Shaping a nanobody against a Tolypothrix Uma2 family endonuclease

The starting design is a 124-residue nanobody that rests all three of its binding loops on a Uma2 family endonuclease from an unclassified Tolypothrix. Every structure and outcome here is computed rather than measured.

Target sequence: MCHWSLVIGHLGFVSNYPLPITYYQTLSEICLIIEVADSSLKLDCEIKGKSYLKARIRDYWVLDVVNCQLQVVREPTDDGYQSEQILSEDETISPLEFPDLRITVLQMLPLVNK

Starting nanobody: QVQLVESGGGLVQAGDSLTLSCAASGRTFFVNGMGWFRQHPGKEREFVASISLRDGSTYYADSVKGRFTISRDDVKNMVYLQMNSLKPEDTAVYYCAAGMLAITTTRPELYIYWGQGTQVTVSS

Predicted complex (target, then binder):
Amino acid sequence: MCHWSLVIGHLGFVSNYPLPITYYQTLSEICLIIEVADSSLKLDCEIKGKSYLKARIRDYWVLDVVNCQLQVVREPTDDGYQSEQILSEDETISPLEFPDLRITVLQMLPLVNK
Amino acid sequence: QVQLVESGGGLVQAGDSLTLSCAASGRTFFVNGMGWFRQHPGKEREFVASISLRDGSTYYADSVKGRFTISRDDVKNMVYLQMNSLKPEDTAVYYCAAGMLAITTTRPELYIYWGQGTQVTVSS
């Protein structure tokens, strides 16, 4: 299991982890999913990523709080996510649905991991 | 898993001051940004102020800039909104909000946790 799951939608959000929701209705409103993990939980976030791919979640982030890295996968297809970026602490990303919002990976990390 | 509780609302006269408080409890480890929003009767929620808990930077809606001040107490896990020179148009339910991004964002969808709200009423 990932450490935390954060789900962001147009109507505000929630995460309830673990969450086997009825995804087709709920997931169509989702703009971004962020999973927060340490290195020991990366496999669990990859397993969750397969479910998000099946649901065609367009913007999926995995924040590794131990290595201070952000994995971003996009472009879901029958063959998998076709876009992947791995960002270090000082690098910047914008969510697909909020392109004018520039976020540095450091801004996502818990304050105690600094 | 984070609970936010607002307090300090009430009925005041135009020109008065109020301080709102927001207490955060629970698993606040990933709470890196906080803000205040308000909802006027019959309207959508609108942004008031935000603060990044990483560097203390703040941002304000134009309608409150110079009158309202957002601040924090990291030891108590509290965020405050000092509201000075209150006007009748400041009448609203005020909501505290918290999110994982250490940024000053105006976008309600980037705040994950929300309080129940506290009423502020400013009489003319």

Numbering runs sequentially along each chain, without an antibody scheme. In CDR1, Phe29 and Phe30 lean on target Pro110. Binder Asn32 and, from CDR2, Arg54 hydrogen-bond to the target backbone around a short helix at residues 106 to 108. CDR3 spreads over a greasy surface that includes target Leu6, Phe13, Phe98 and Met108. Each trial modifies the parent, meaning the best design so far.

Does binding stay level if asparagine 32 goes to threonine and glutamate 109 to glutamine? The asparagine bonds to the backbone of target Leu109, and the glutamate touches target Phe98. It is predicted to stay about level, so the parent remains. Thr32 bonds to the backbone of target Gln107 instead, while Gln109 meets target Gly12 and pairs backbones with Phe13. Binder Ala102 loses its hold on the helix, so gains and losses may cancel.

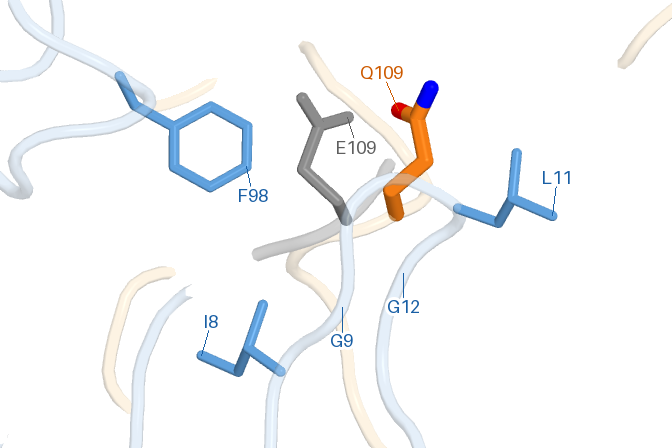
Glutamate 109 to glutamine, with the old side chain gray, the new one orange, and target residues including Leu11, Gly12 and Phe98 blue. Each close-up shows one of several predicted models, with close polar atoms joined by dashes; the text counts only contacts that most of the models share.

Say we change arginine 54 to methionine and arginine 107 to leucine: gain, loss or no real change? Arg54 bonds to the backbone of target Leu106 and Leu109, while Arg107 lies against target Phe98 and forms a salt bridge with Asp100. The prediction is a large loss, with no reliable placement of the binder. Neither new side chain can make those polar bonds, a plausible cause, though their effects cannot be separated.

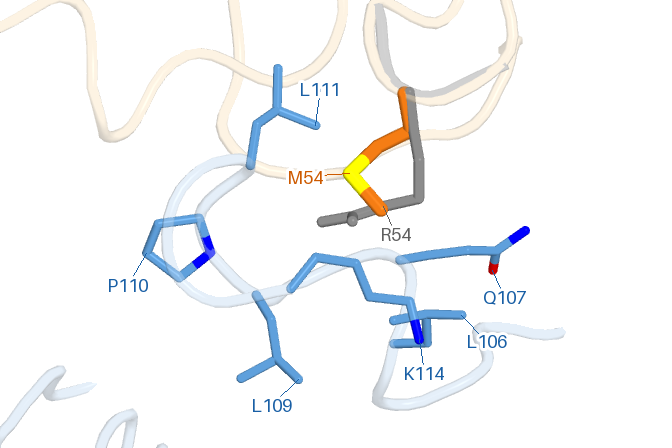
Arginine 54 to methionine, overlaid on the parent's pose near target Leu106, Leu109 and Leu111.

Would changing leucine 101 to arginine make any difference? This CDR3 leucine nestles against target Ile103 and Met108. Yes, predicted binding is far weaker, and the variant finds no convincing pose. Burying a charge among greasy side chains is probably too costly.

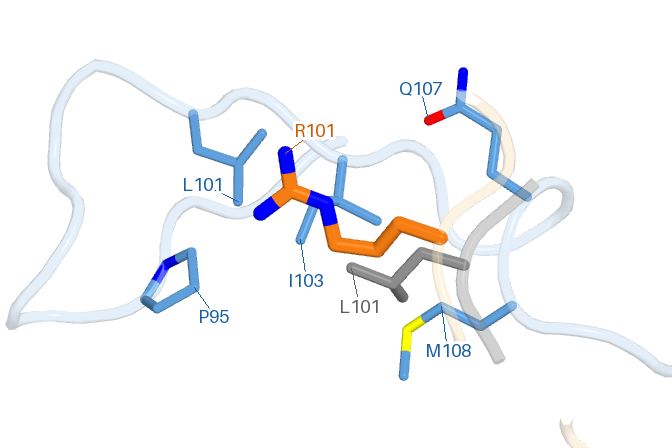
Leucine 101 to arginine, overlaid on the parent's pose near target Leu101, Ile103 and Met108.

Does changing that same leucine 101 to proline, beside target Ile103 and Met108, damage binding? It does in the model, and the pose is again uncertain. Proline has less reach and restricts the backbone, either of which could spoil the fit.

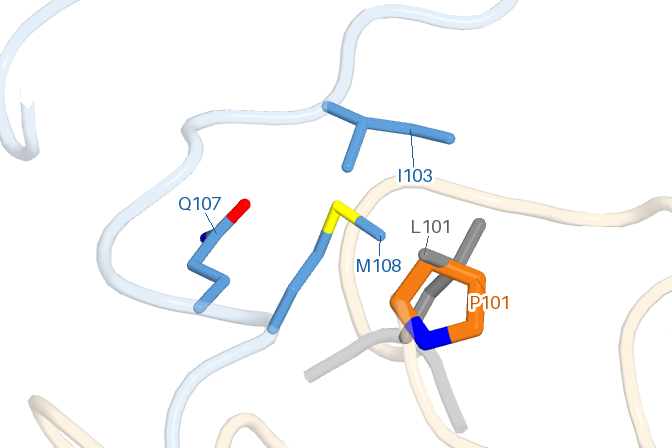
Leucine 101 to proline, with target Ile103, Gln107 and Met108.

Is binding about equal after changing threonine 106 to serine, at a CDR3 position with no consistent target contact? It is predicted to be, and the parent stays. Serine makes no lasting contact either, so the missing methyl group probably did little for the interface.

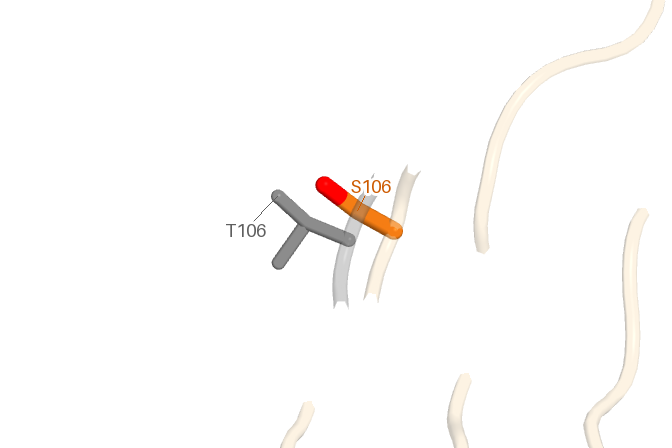
Threonine 106 to serine, with no target residue close enough to draw.

Suppose we change asparagine 32 to phenylalanine, where the amide bonds to the backbone of target Leu109. Does binding rise, fall or hold? Predicted binding falls, and no dependable pose emerges. The ring cannot replace the hydrogen bond and may be too bulky so near the target's main chain.

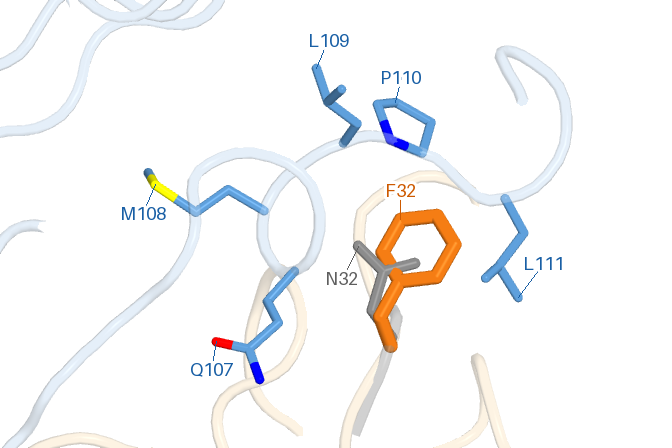
Asparagine 32 to phenylalanine, overlaid on the parent's pose near target Gln107, Leu109 and Pro110.

Would the nanobody bind differently with alanine 102 changed to glycine? The alanine touches target Gln107 and shares a backbone hydrogen bond with it. Yes, it is predicted to bind more strongly, and this becomes the parent. Gly102 keeps the bond, while Asn32 and Arg54 gain bonds to the backbone of target Gln107 and Pro110, respectively. Binder Met100 moves from target Leu6 and Met108 to Trp4, and binder Leu101 leaves target Ile103. Glycine's small size and flexibility may let the loops settle better around the helix.

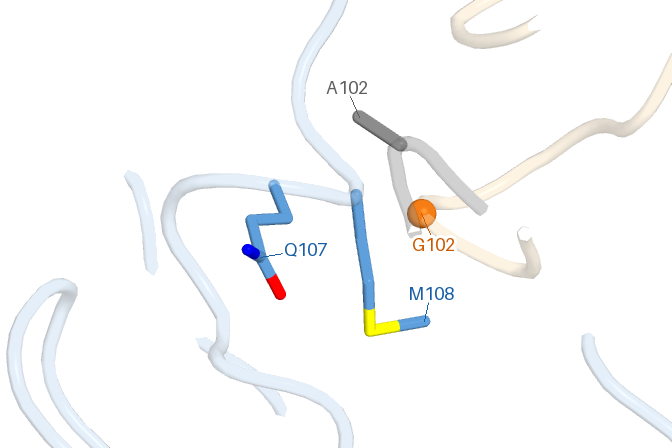
Alanine 102 to glycine, with target Gln107 and Met108.

Is it harmful to change asparagine 32 to leucine, now that the asparagine bonds to the backbone of target Gln107? Yes, modelled binding suffers. Leu32 finds no steady partner, the nanobody shifts, and Arg54 loses its bond to target Leu109. With threonine tolerated earlier and phenylalanine disfavored, the position seems to prefer a small hydrogen-bonding side chain.

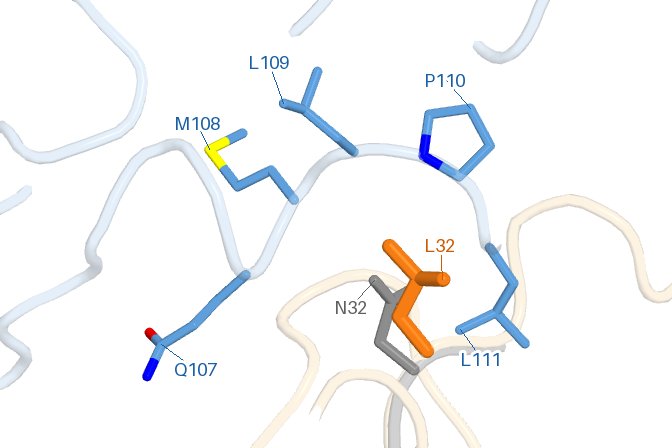
Asparagine 32 to leucine, with target Gln107 through Leu111.

Does a change from glutamate 109 to arginine leave binding as it is? In this parent the glutamate touches target Leu11 and Gly12 and pairs backbones with Phe13. Predicted binding is about the same, and the parent is kept. Arg109 retains the Leu11 contact and the backbone bond. That bond needs no particular side chain, which may explain why reversing the charge matters so little.

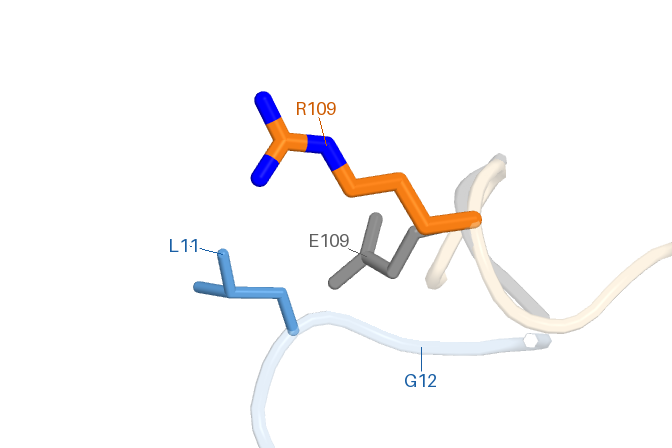
Glutamate 109 to arginine, with target Leu11 and Gly12.

What comes of changing leucine 101 to tyrosine: gain, loss or neither? The leucine now sits among target Trp4, Leu6, Ile34, Val36 and Met108. Neither is predicted, so leucine stays. Tyr101 keeps Leu6, Val36 and Met108 as partners, binder Arg27 picks up target Trp4, and Arg54 loses its bond to target Pro110. The patch apparently has room for a ring.

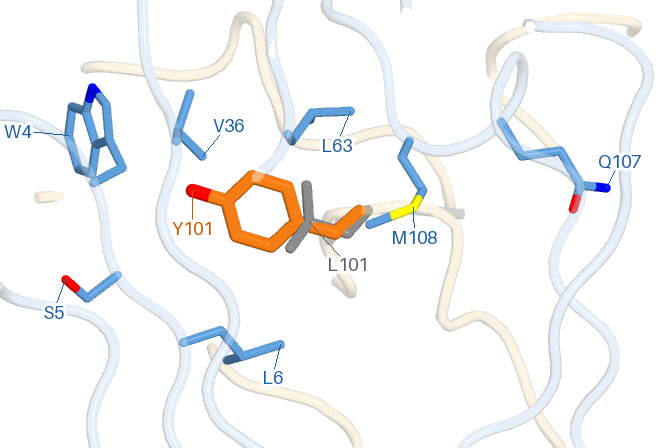
Leucine 101 to tyrosine, with target Trp4, Leu6, Val36 and Met108.

Would changing phenylalanine 29 to glutamine and leucine 110 to valine alter binding? The first rests on target Pro110, the second on target Gly12 and Phe98. Essentially no difference is predicted, and neither is carried forward. Gln29 makes a backbone-to-backbone bond with target Leu111, while Val110 only grazes target Leu101. The new bond may offset the lost packing.

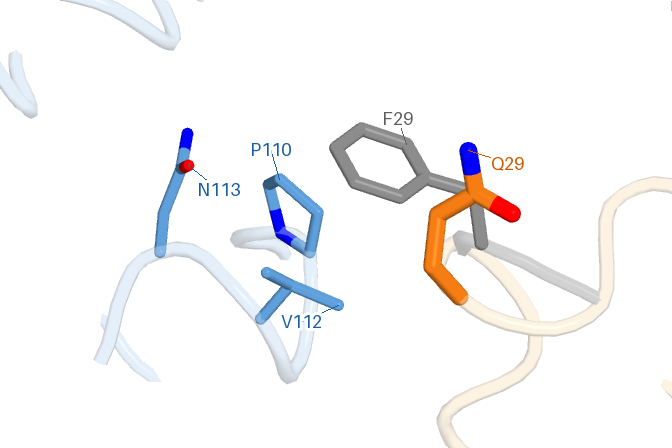
Phenylalanine 29 to glutamine, with target Pro110, Val112 and Asn113.

Does binding hold steady if arginine 54 goes to lysine and arginine 107 to phenylalanine? Arg54 now bonds to the backbone of target Leu106, Leu109 and Pro110, while Arg107 rests on target Phe98 and pairs its charge with Asp100. No, predicted binding is far weaker, and the binder cannot be placed with confidence. Lysine keeps the positive charge but lacks arginine's broad spread of hydrogen-bond donors, and phenylalanine cannot form a salt bridge. Either substitution, or both, could account for the drop.

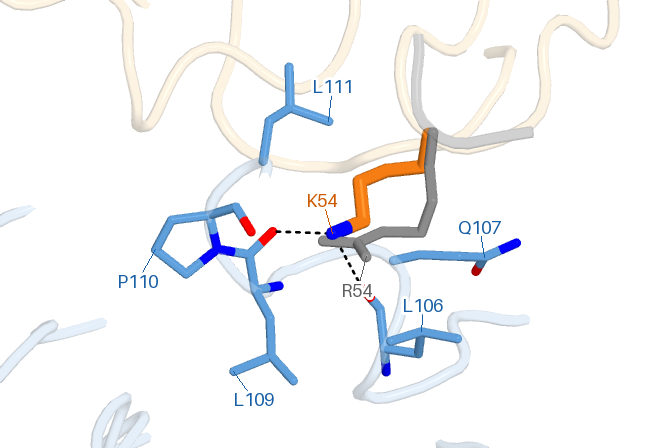
Arginine 54 to lysine, with target Leu106, Leu109, Pro110 and Leu111.

Does binding suffer when phenylalanine 30 goes to tyrosine and arginine 107 to leucine? Phe30 contacts target Val36, Val65 and Pro110, and Arg107 still meets target Phe98 and Asp100. It does, according to the prediction. Tyr30 keeps its neighbors and adds target Trp4, while Leu107 keeps Phe98 without the salt bridge. Asn32 also loses its bond to target Gln107. The lost polar contacts could be responsible, as could a hydroxyl in greasy surroundings.

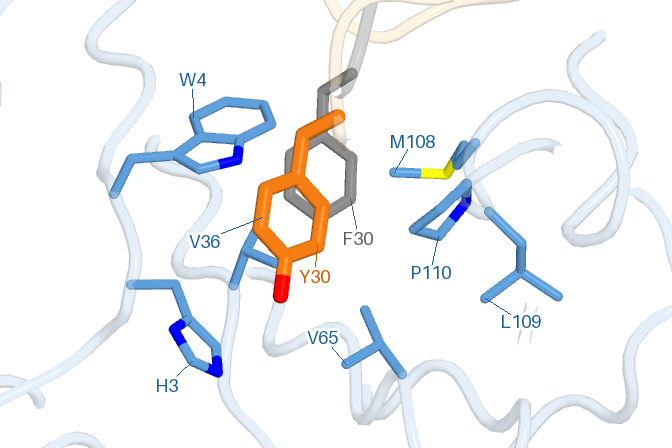
Phenylalanine 30 to tyrosine, with target Trp4, Val36, Val65 and Pro110.

Say we change phenylalanine 29 to alanine and methionine 100 to valine, replacing residues that touch target Pro110 and Trp4, respectively. Is binding better, worse or unchanged? It is predicted to be better, and both substitutions enter the parent. Ala29 pairs backbones with target Leu111 and Val100 keeps the Trp4 contact, though binder Tyr113 loses a bond to target Asn16. Gln29 made the same backbone bond without a net gain, so that bond alone may not explain the result.

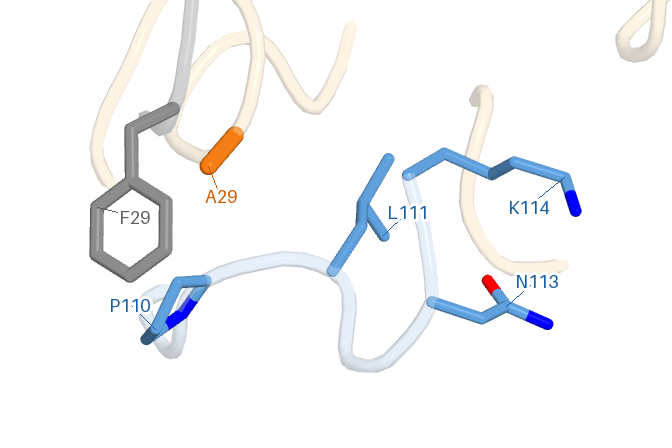
Phenylalanine 29 to alanine, with target Pro110, Leu111 and Lys114.

Would it matter if we changed leucine 101 to tyrosine and tyrosine 113 to phenylalanine? The leucine contacts target Leu6, Ile34 and Val36, while Tyr113 just brushes target Asn16. Yes, computed binding is far weaker. Tyr101 lies against target Ile34, Ile103 and Met108, and Phe113 against target Asn16 and Trp4, which Val100 no longer touches. Tyr101 alone was neutral in an earlier parent, so Phe113 or the changed surroundings may be involved, but the contacts do not explain so large a drop.

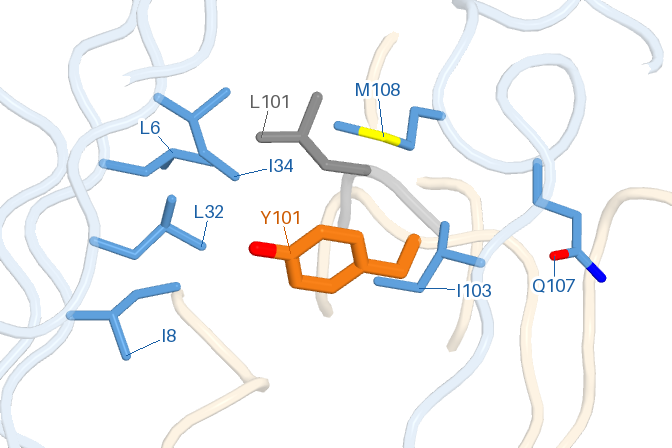
Leucine 101 to tyrosine, with target Leu6, Ile34, Ile103 and Met108.

Is any damage done by changing leucine 101 to phenylalanine and arginine 107 to proline? The leucine touches target Leu6, Ile34 and Val36, and the arginine holds target Phe98 and Asp100. No, predicted binding improves greatly, and this becomes the parent. Phe101 fits among target Ile34, Leu101, Ile103 and Met108, and Pro107 also rests on target Leu101. Binder Ala29 and framework Asn77 both reach target Lys114, though Asn32 loses its bond to target Gln107. Fuller hydrophobic packing and a stiffer loop may outweigh the lost salt bridge, but the credit belongs to the pair.

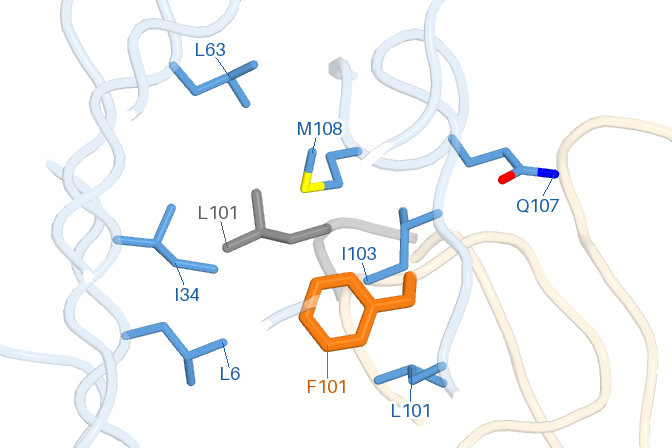
Leucine 101 to phenylalanine, with target Ile34, Leu101, Ile103 and Met108.

Does a variant with arginine 54 changed to lysine and phenylalanine 101 to leucine match the parent? Arg54 bonds to the backbone of target Leu106, Leu109 and Pro110, and Phe101 occupies the patch just described. No, it is predicted to bind far worse. Lys54 misses Pro110, the leucine keeps only target Ile103 and Met108, and the contacts with target Lys114 disappear. Both replacements seem to do only part of the former job.

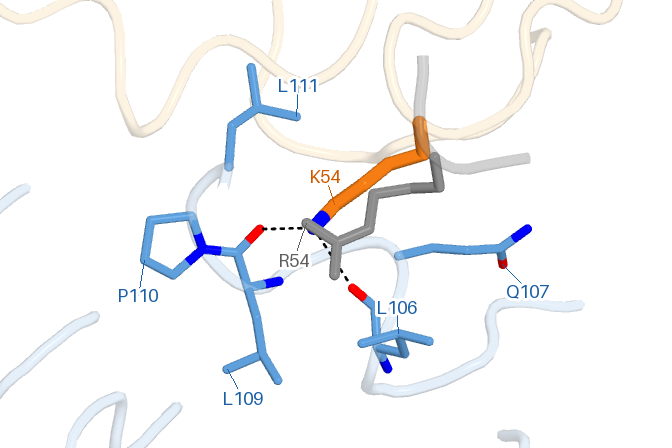
Arginine 54 to lysine, with target Leu106, Gln107, Leu109 and Pro110.

Suppose we change leucine 110 to tryptophan and tyrosine 111 to tryptophan: gain, loss or no real change? Leu110 lies against target Ile8, Gly12 and Phe98, while Tyr111 hardly reaches target Phe13. A large loss is predicted. Trp110 spreads over target Ile8, Leu32, Pro95, Phe98 and Leu101, and Trp111 has no stable contact. Binder Phe101 and Pro107 both lose target Leu101, suggesting that the added bulk displaces useful packing.

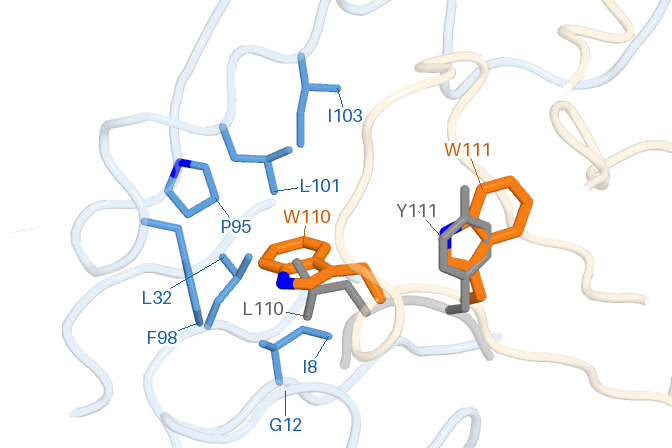
Leucine 110 to tryptophan and tyrosine 111 to tryptophan, with target Ile8, Pro95, Phe98 and Leu101.

The best design overall carries Ala29, Val100, Phe101, Gly102 and Pro107, and is predicted to bind far better than the start, with a confidently modelled interface.

Final nanobody: QVQLVESGGGLVQAGDSLTLSCAASGRTAFVNGMGWFRQHPGKEREFVASISLRDGSTYYADSVKGRFTISRDDVKNMVYLQMNSLKPEDTAVYYCAAGVFGITTTPPELYIYWGQGTQVTVSS

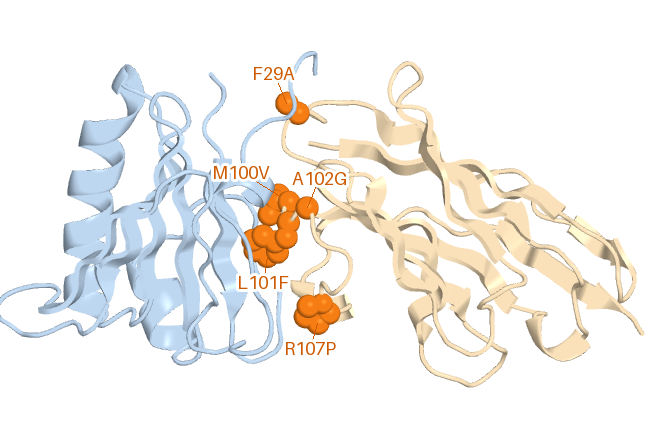
The final complex, with the target pale blue, the binder pale orange and the side chains that differ from the start as orange spheres.

The predictions favor a binder that hydrogen-bonds to the target backbone from Leu106 to Leu111 and covers the hydrophobic surface beside it. For the bonds, they favor arginine at binder position 54, a small polar residue at 32 and glycine at 102. Every variant lacking Arg54 fares far worse, although each also carries another substitution. For the packing, they favor Phe101 together with Pro107, and Val100 together with Ala29, supported by Phe30, Ile103, Leu110 and Ile112 of the binder.

Binder positions 106 and 109 appear tolerant of the changes tried. The predictions argue against arginine or proline at 101, greasy side chains at 32, paired tryptophans at 110 and 111, and Tyr101 combined with Phe113.